Engineer: An arginine stands on a loop of our target, an ester cyclase protein from Ralstonia, facing an antibody Fv.

Target: MTFRTDRYRTFPAFPGFSFQIERMVAEGDQVAAYLVFDGEHKSGVIDGIAPAGKRLRFSLLMLLTISDGKIIEKRAHFDRMDIHRQLSGEP

Starting Fv: VH: QVQLQQWGAGLLKPSETLSLTCGVYGESISYYIWSWVRQPPGKRLEWIGEILNDGTTNYHPSLKSRVTISLDMSKNQFSLNLTSVTAADTAVYFCARFKDIFTGGLDPWGQGTLVTVSS VL: DIQMTQSPSFVSASVGDRVTITCRASQGDDLGFAWYQQKPGKAPKLVIYAADTLQSGVPSRFSGSGSGTEFTLTISSLQPEDFATYYCQHSFDTISFGQGTKLEIK

Predicted complex (target, then binder):
Amino acid sequence: MTFRTDRYRTFPAFPGFSFQIERMVAEGDQVAAYLVFDGEHKSGVIDGIAPAGKRLRFSLLMLLTISDGKIIEKRAHFDRMDIHRQLSGEP
Amino acid sequence: QVQLQQWGAGLLKPSETLSLTCGVYGESISYYIWSWVRQPPGKRLEWIGEILNDGTTNYHPSLKSRVTISLDMSKNQFSLNLTSVTAADTAVYFCARFKDIFTGGLDPWGQGTLVTVSS
Amino acid sequence: DIQMTQSPSFVSASVGDRVTITCRASQGDDLGFAWYQQKPGKAPKLVIYAADTLQSGVPSRFSGSGSGTEFTLTISSLQPEDFATYYCQHSFDTISFGQGTKLEIK
Repeated sequence: MTFRTDRYRTFPAFPGFSFQIERMVAEGDQVAAYLVFDGEHKSGVIDGIAPAGKRLRFSLLMLLTISDGKIIEKRAHFDRMDIHRQLSGEP
Repeated sequence: QVQLQQWGAGLLKPSETLSLTCGVYGESISYYIWSWVRQPPGKRLEWIGEILNDGTTNYHPSLKSRVTISLDMSKNQFSLNLTSVTAADTAVYFCARFKDIFTGGLDPWGQGTLVTVSS
Repeated sequence: DIQMTQSPSFVSASVGDRVTITCRASQGDDLGFAWYQQKPGKAPKLVIYAADTLQSGVPSRFSGSGSGTEFTLTISSLQPEDFATYYCQHSFDTISFGQGTKLEIK
């Protein structure tokens, strides 16, 4: 499991955030992980939006390809517009 | 508009410490992540490291033992120190703003400072 | 580390031409991919971020696409001011730059 806990750029913007794998499936050399991010926007500008303490909760699907015990490809799918709406407060 | 202006000494001898400062104008330094990038003559851009608004730093592993990036909130500036320089550290050094933690990208950039390390 | 290889390294083209520059990553990761334009003696200028999003103030003749290990920058109708060196960057998990593509007027 590759958990993006080494995503240092996210920590200061969302102190105490969680990023949990809720479901994982594997087939051959590929792993699909369904993750949920949950945090509060307390610092840093995101997509032009200044921190206003808004809660951000979004899901992310990550497809990993594994070779010789190493991740050789990552593909992440998430909704950037949804993140923008949550942080800005706009519909 | 955010603008970056950089300064520091451009001619060094081997073993000296490279020291550059980047001033941030038009925006608070506390809103973004700030980076240093260098470009050796005729070669590709090379990321050196970054500093986050809480003082956290991340450095390229090849430079980690020699590099320090610092913030000065009162002056709205950030700086680069690179110790024990050699001719291999000759490059144009740029400061830059990391645009967004979800999208990446560096914009804007400082004007660049040529640092030459004599042989 | 992710190695970034641009192709071609050099393009000679005329005003009005369509130009495509490709960047290949040794490992796939489509987060945080960017393209920069750099003219001699100047700092790089951000053109595309997030693989396909046009930076504000950049003309619409520039576009980006790609995912996984292969990304492209396209200039649909080359203008005189577009002659420069272009760099790709994997800028999110691993910060690596391509070796550059020099685009010159024919």

Analyst: All structures and binding effects here are computed, and none is an experimental measurement. Numbering is sequential along each chain. That arginine, Arg9, starts out salt-bridged to VH Glu50. Nearby target features include a hydrophobic patch around Ile46 and a strand carrying Lys74.

Engineer: What happens with VL Asp30Val and Phe92Ile?

Analyst: Asp30 grazes target Lys74 to Ala76, and Phe92 grazes Arg7 and Arg9. The pair is predicted to impair binding. No reliable pose emerges, so the cause is unclear.

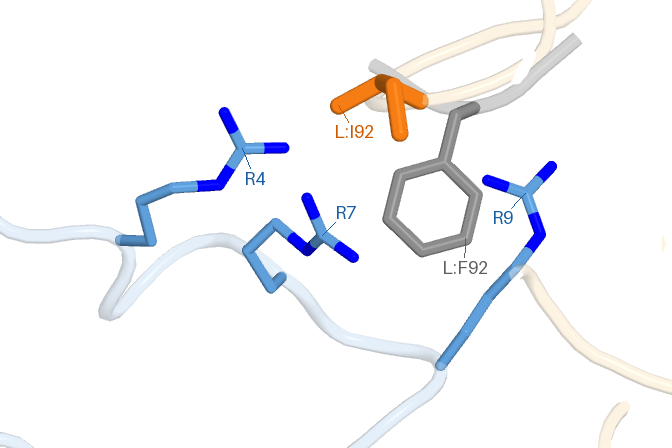
VL Phe92Ile, overlaid on the earlier pose near target Arg4, Arg7 and Arg9, with the old side chain gray, the new orange and the target blue. In every panel, a dashed line is a polar contact in that particular model; the text goes by what most predictions agree on, which may be fewer bonds.

Engineer: And VH Phe102Ile with VL Asp29Phe and Asp30Asn?

Analyst: Phe102, in CDR-H3, rests against target Phe14, Ile46, Leu56 and Phe58. In CDR-L1, Asp29 salt-bridges Lys74 while Asp30 skims the strand. Predicted binding is greatly improved, making this the parent sequence for what follows. The pose shifts: Ile102 meets Ile46, Asp47, Phe78 and Arg80, Phe29 brushes Glu73 and Lys74, and Asn30 hydrogen-bonds to the Ala76 backbone. A neutral amide may suit that strand, though no mutation can be credited alone.

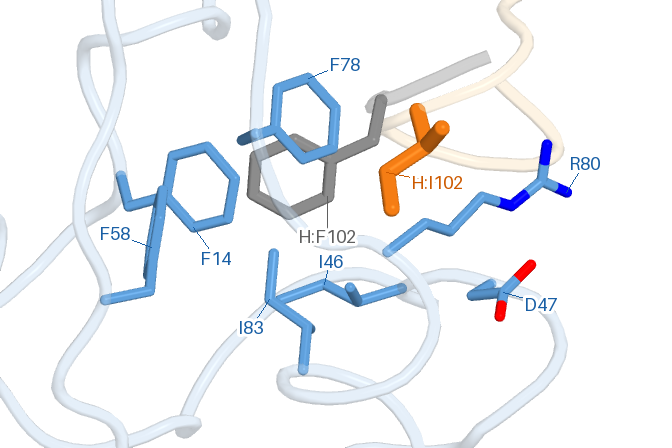
VH Phe102Ile among target Phe14, Ile46, Phe58 and Phe78.

Engineer: What about VH Gly104Tyr with VL Ser91Asp?

Analyst: Gly104 has no stable contact, and Ser91 only brushes target Arg9. This step is predicted to be helpful and becomes the parent. In a shifted pose, Tyr104 hydrogen-bonds to target Asp6 and Asp91 salt-bridges Arg9. Both positions probably profit from finding polar partners.

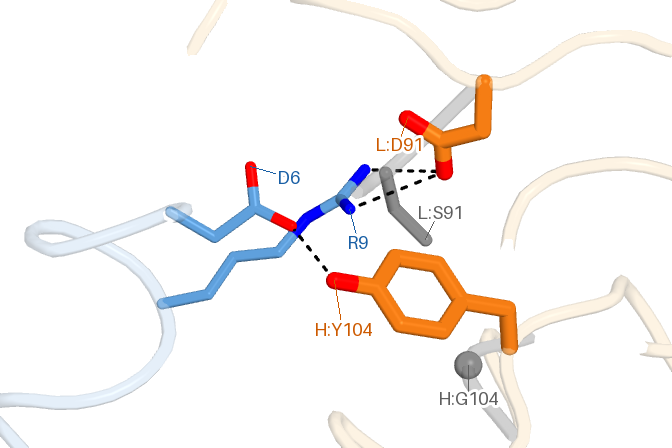
VH Gly104Tyr and VL Ser91Asp with target Asp6 and Arg9.

Engineer: How do VH Leu52Ile and VL Phe29Tyr fare?

Analyst: Leu52, in CDR-H2, lies against target Tyr8, Arg9 and Pro12, and Phe29 now leans on Lys74. Predicted binding is reduced, so the parent stays. Tyr29 adds contact with Ala76, but Ile52 loses its hold, perhaps because branching near the backbone fits this loop poorly.

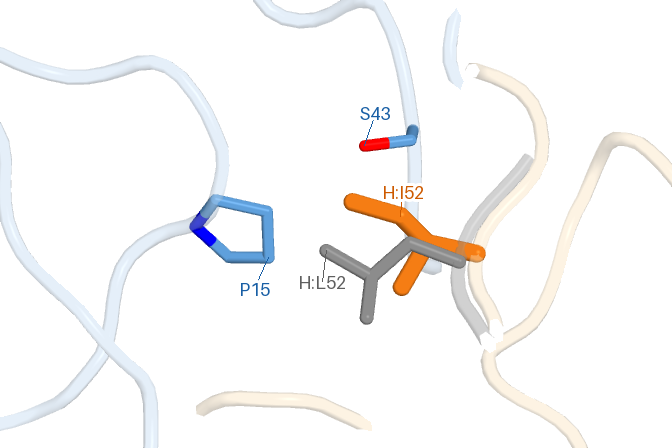
VH Leu52Ile near target Pro15 and Ser43, with the old binder overlaid on the new pose.

Engineer: Suppose we take VH Asp100Lys and VL Asp91Glu?

Analyst: Asp100 touches target Ile46 and hydrogen-bonds to the Asp47 backbone, while Asp91 pairs with Arg9. The combination is predicted to be very harmful. The pose is too uncertain to explain why, although lysine cannot accept a hydrogen bond as aspartate does.

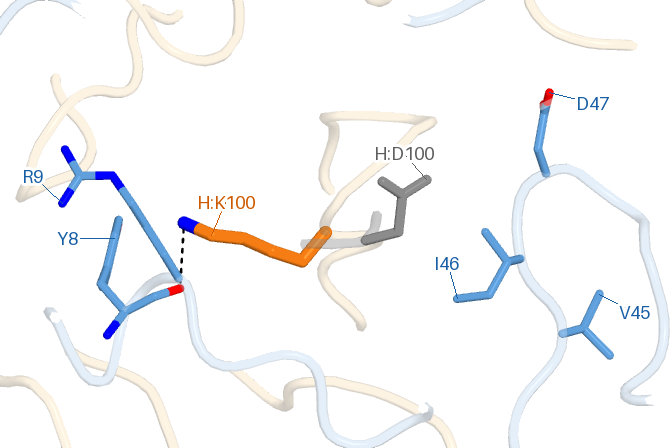
VH Asp100Lys near target Val45, Ile46 and Asp47.

Engineer: What of the reversions VH Tyr104Gly and VL Phe29Asp?

Analyst: Tyr104 bonds to target Asp6, and Phe29 covers Lys74. Reverting them is predicted to impair binding severely. The pose moves, Gly104 loses Asp6, and Asp29 does not recover its salt bridge. At least one of these aromatic residues apparently helps seat the Fv.

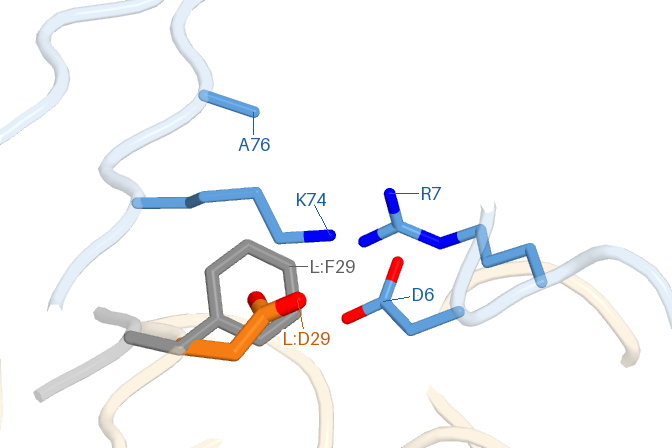
VL Phe29Asp near target Lys74 and Ala76.

Engineer: And VH Leu52Asp with VH Asp100Glu?

Analyst: Leu52 contacts the target's Arg9 loop, and Asp100 the Asp47 backbone. Predicted binding is sharply reduced. Asp52 finds no lasting partner. Glu100 bonds to the Asp47 and Gly48 backbone but sits near Asp47's like charge. Lost loop packing and repulsion may both contribute.

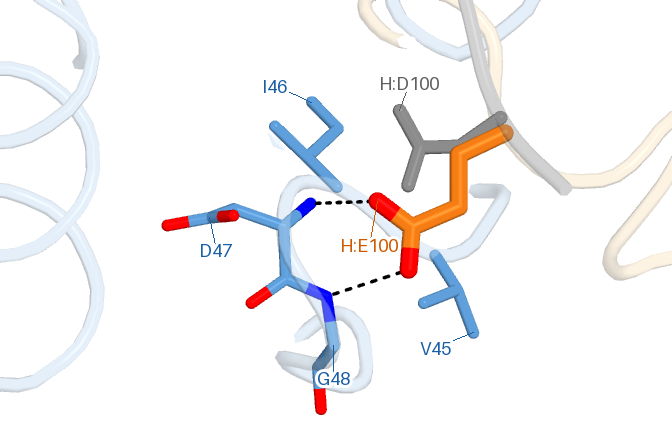
VH Asp100Glu beside target Ile46, Asp47 and Gly48.

Engineer: How about VH Tyr31Val with VL Asp91Glu?

Analyst: Tyr31, in CDR-H1, meets target Val45 through both packing and a backbone hydrogen bond. Asp91 holds Arg9. These mutations are predicted to be harmful. Val31 keeps the backbone bond but packs against Ala50 in a shifted pose, and Glu91 loses Arg9. The longer acid may fit less well.

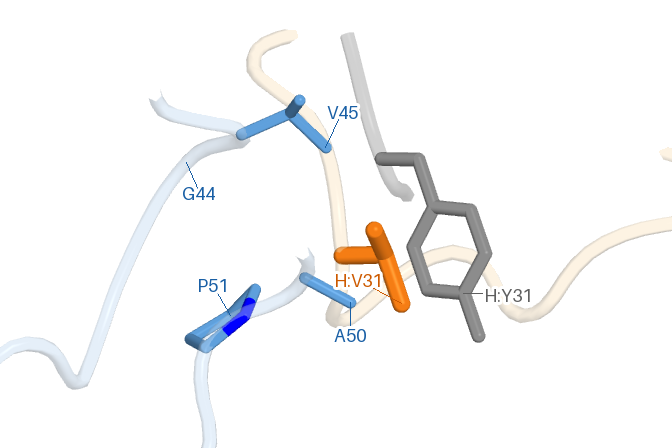
VH Tyr31Val near target Gly44, Val45 and Ala50.

Engineer: What do VH Ser30Thr, Asp54Ile and Phe98Glu do?

Analyst: Ser30 skims target Gly44, Asp54 touches Pro12, and Phe98 lies against Arg9. Together the mutations are predicted to impair binding greatly. Thr30 and Ile54 keep similar contacts, but Glu98 engages nothing steadily. Arg9 may need a packing surface there more than another acid.

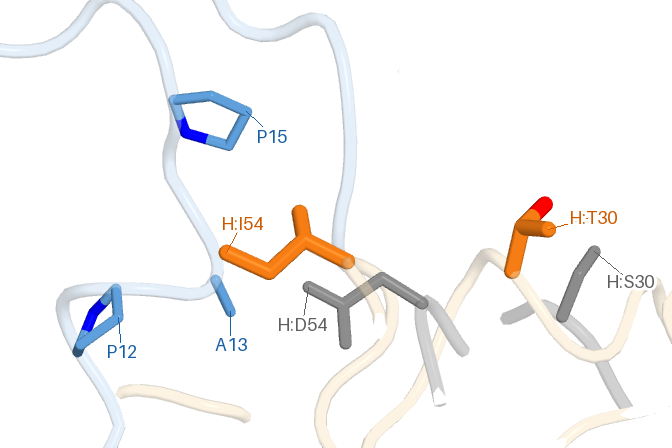
VH Asp54Ile and Ser30Thr, with target Pro12, Ala13 and Pro15.

Engineer: And VH Tyr32His with VL Asp91Glu and Phe92Ile?

Analyst: Tyr32 touches target Val45, Asp91 pairs with Arg9, and Phe92 now rests on Ile71 and Lys74. Predicted binding is much reduced. His32 keeps Val45 and Glu91 keeps the salt bridge, but Ile92 loses Ile71 and VH Glu50 loses Tyr8. Glu50 loses Tyr8 alongside Glu91 in the Tyr31Val step too, so the longer acid may disturb its neighbours.

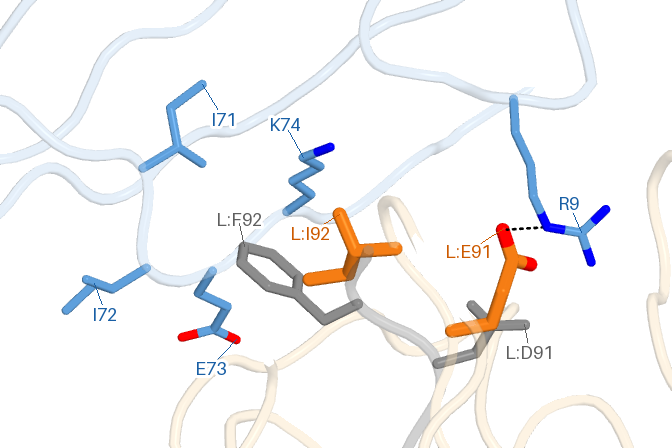
VL Phe92Ile and Asp91Glu with target Arg9, Ile71 and Lys74.

Engineer: What follows from VH Tyr31Arg and Ile102Leu?

Analyst: Tyr31 lies on target Val45, and Ile102 on Ile46, Asp47 and Phe78. This step is predicted to be strongly harmful. Arg31 packs against Ala50, and Leu102 adds Phe14 and Ile83, yet other VH contacts with Tyr8, Arg9 and Pro12 disappear. The local gain may come at that loop's expense.

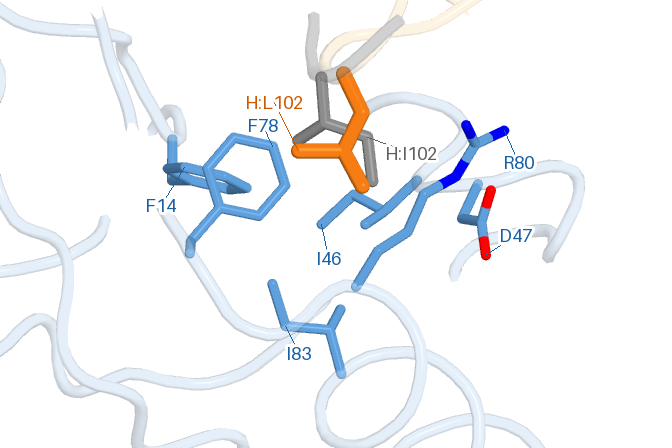
VH Ile102Leu among target Phe14, Ile46, Phe78 and Ile83.

Engineer: And VH Phe98Tyr with VL Asn30His?

Analyst: Phe98 flanks target Arg9, while Asn30 touches Arg75 and bonds to the Lys74 and Ala76 backbone. Predicted binding falls steeply. Tyr98 gains a hydrogen bond to Arg9, but His30 loses the Lys74 backbone bond and VL Leu31 leaves Ala76. The ring may crowd the strand pairing.

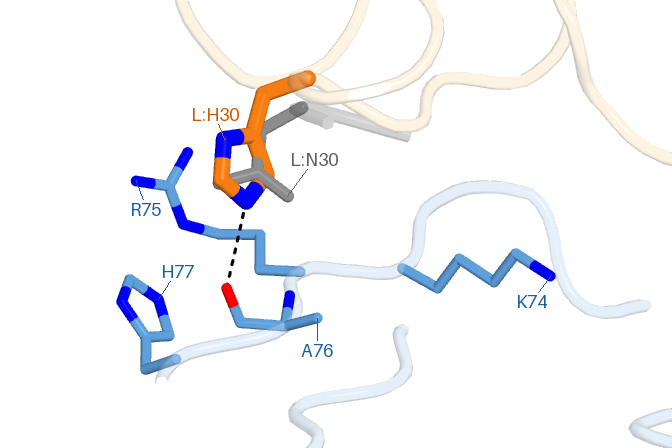
VL Asn30His along target Lys74, Arg75 and Ala76.

Engineer: What if VH Phe98Tyr comes with VH Leu52Ile?

Analyst: Both original residues contact target Arg9, and Leu52 also meets Tyr8 and Pro12. The pair is predicted to impair binding heavily. The pose changes, taking Ile52 to Pro15 and Ser43 and leaving Tyr98 only grazing Arg9. Loosening that loop is the likely cost.

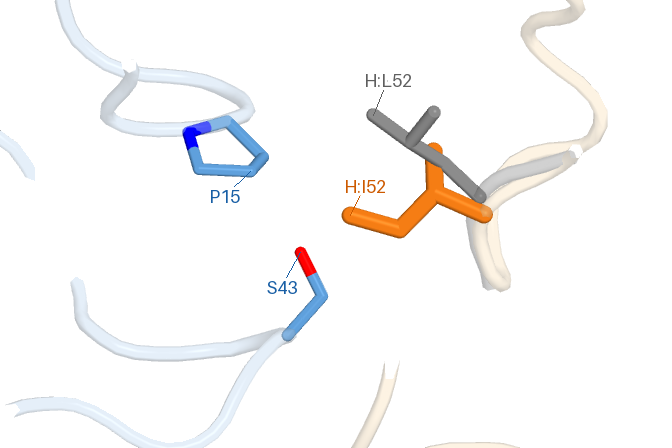
VH Leu52Ile near target Pro15 and Ser43, with the old binder superposed on the new pose.

Engineer: How do VH Tyr31Trp, Asn53Ile and Tyr104His compare?

Analyst: Tyr31 rests on target Val45, Asn53 hydrogen-bonds to Ser43, and Tyr104 to Asp6. The trio is predicted to be harmless but no better, so the parent stays. Trp31 keeps Val45, while Ile53 and His104 lose their hydrogen bonds. Those bonds may be dispensable, or offset by new contacts with target Arg80.

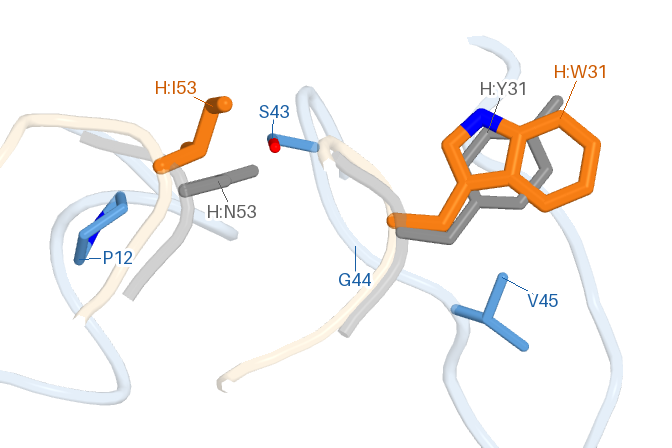
VH Tyr31Trp and Asn53Ile near target Pro12, Ser43 and Val45.

Engineer: And VH Leu52Asn with VL Phe92Asp?

Analyst: Leu52 sits against target Tyr8, Arg9 and Pro12, and Phe92 against Ile71 and Lys74. The step is predicted to improve binding and becomes the parent. Asn52 keeps Pro12 and hydrogen-bonds to the Tyr8 and Arg9 backbone, while Asp92 salt-bridges Lys74. Unlike isoleucine or aspartate, asparagine has a side chain that can donate to backbone carbonyls, which may suit this loop. Either mutation could carry the gain.

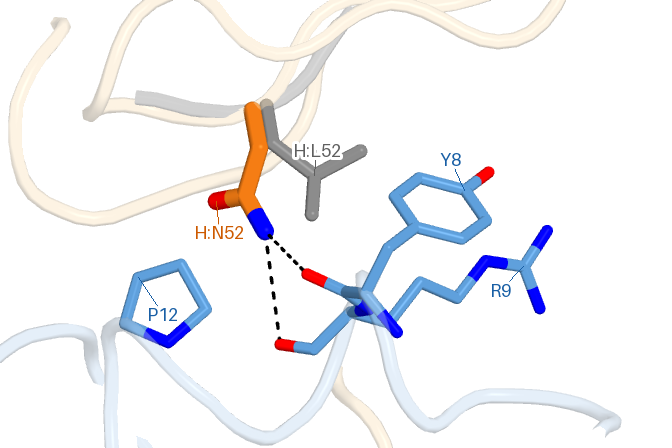
VH Leu52Asn with target Tyr8, Arg9 and Pro12.

Engineer: What about VH Tyr31Arg and Asn58Leu?

Analyst: Tyr31 contacts target Val45, and Asn58 both touches and hydrogen-bonds to Tyr8. Predicted binding is reduced. Arg31 retains Val45, but Leu58 can only pack against Tyr8, so the missing hydrogen bond may matter.

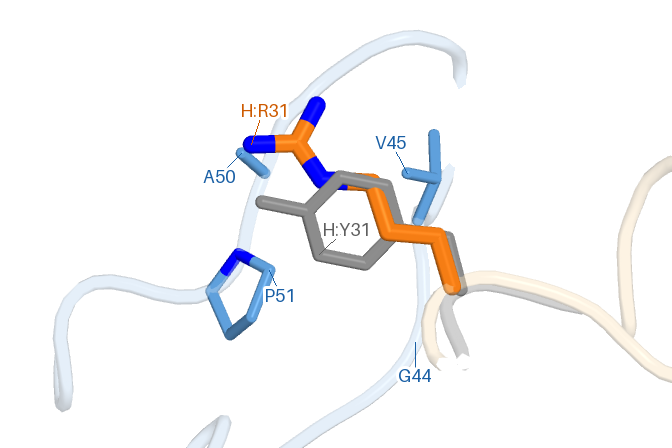
VH Tyr31Arg near target Gly44, Val45 and Ala50.

Engineer: Which design comes out best?

Analyst: The one combining VH Leu52Asn, Phe102Ile and Gly104Tyr with VL Asp29Phe, Asp30Asn, Ser91Asp and Phe92Asp. Its interface is confidently modelled, and predicted binding is far better than at the start.

Final Fv: VH: QVQLQQWGAGLLKPSETLSLTCGVYGESISYYIWSWVRQPPGKRLEWIGEINNDGTTNYHPSLKSRVTISLDMSKNQFSLNLTSVTAADTAVYFCARFKDIITYGLDPWGQGTLVTVSS VL: DIQMTQSPSFVSASVGDRVTITCRASQGFNLGFAWYQQKPGKAPKLVIYAADTLQSGVPSRFSGSGSGTEFTLTISSLQPEDFATYYCQHDDDTISFGQGTKLEIK

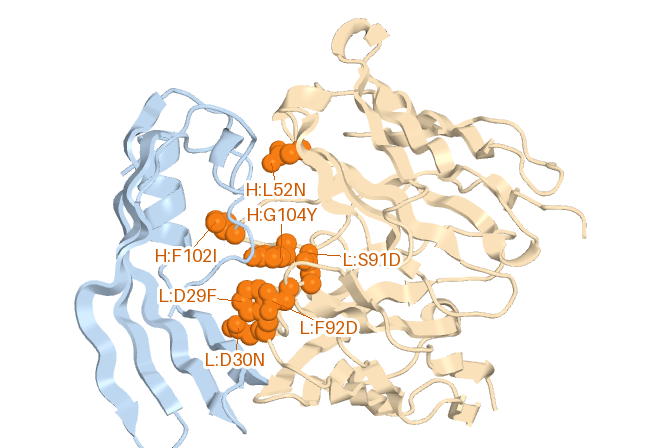
The final complex, with the target pale blue, the binder pale orange and the mutated side chains as orange spheres.

Engineer: So what does this target want?

Analyst: The predictions favor surrounding target Arg9 with acids at VH Glu50 and VL Asp91, and with nonpolar packing from VH Ile33, Phe98 and Ile101. Amides at VH 52 and 58 suit the loop backbone and Tyr8. VH Asp100 and Ile102 fit around target Ile46, with aromatics at VH 31 and 104 facing Val45 and Asp6. Along the Lys74 strand, they favor VL Phe29, Asn30 and Asp92.

They disfavor lengthening VL Asp91 or VH Asp100, isoleucine or aspartate at VH 52, polar replacements for VH Phe98, and added contacts that cost the hold on the Arg9 loop. Since every mutation comes with others, these preferences remain inferences.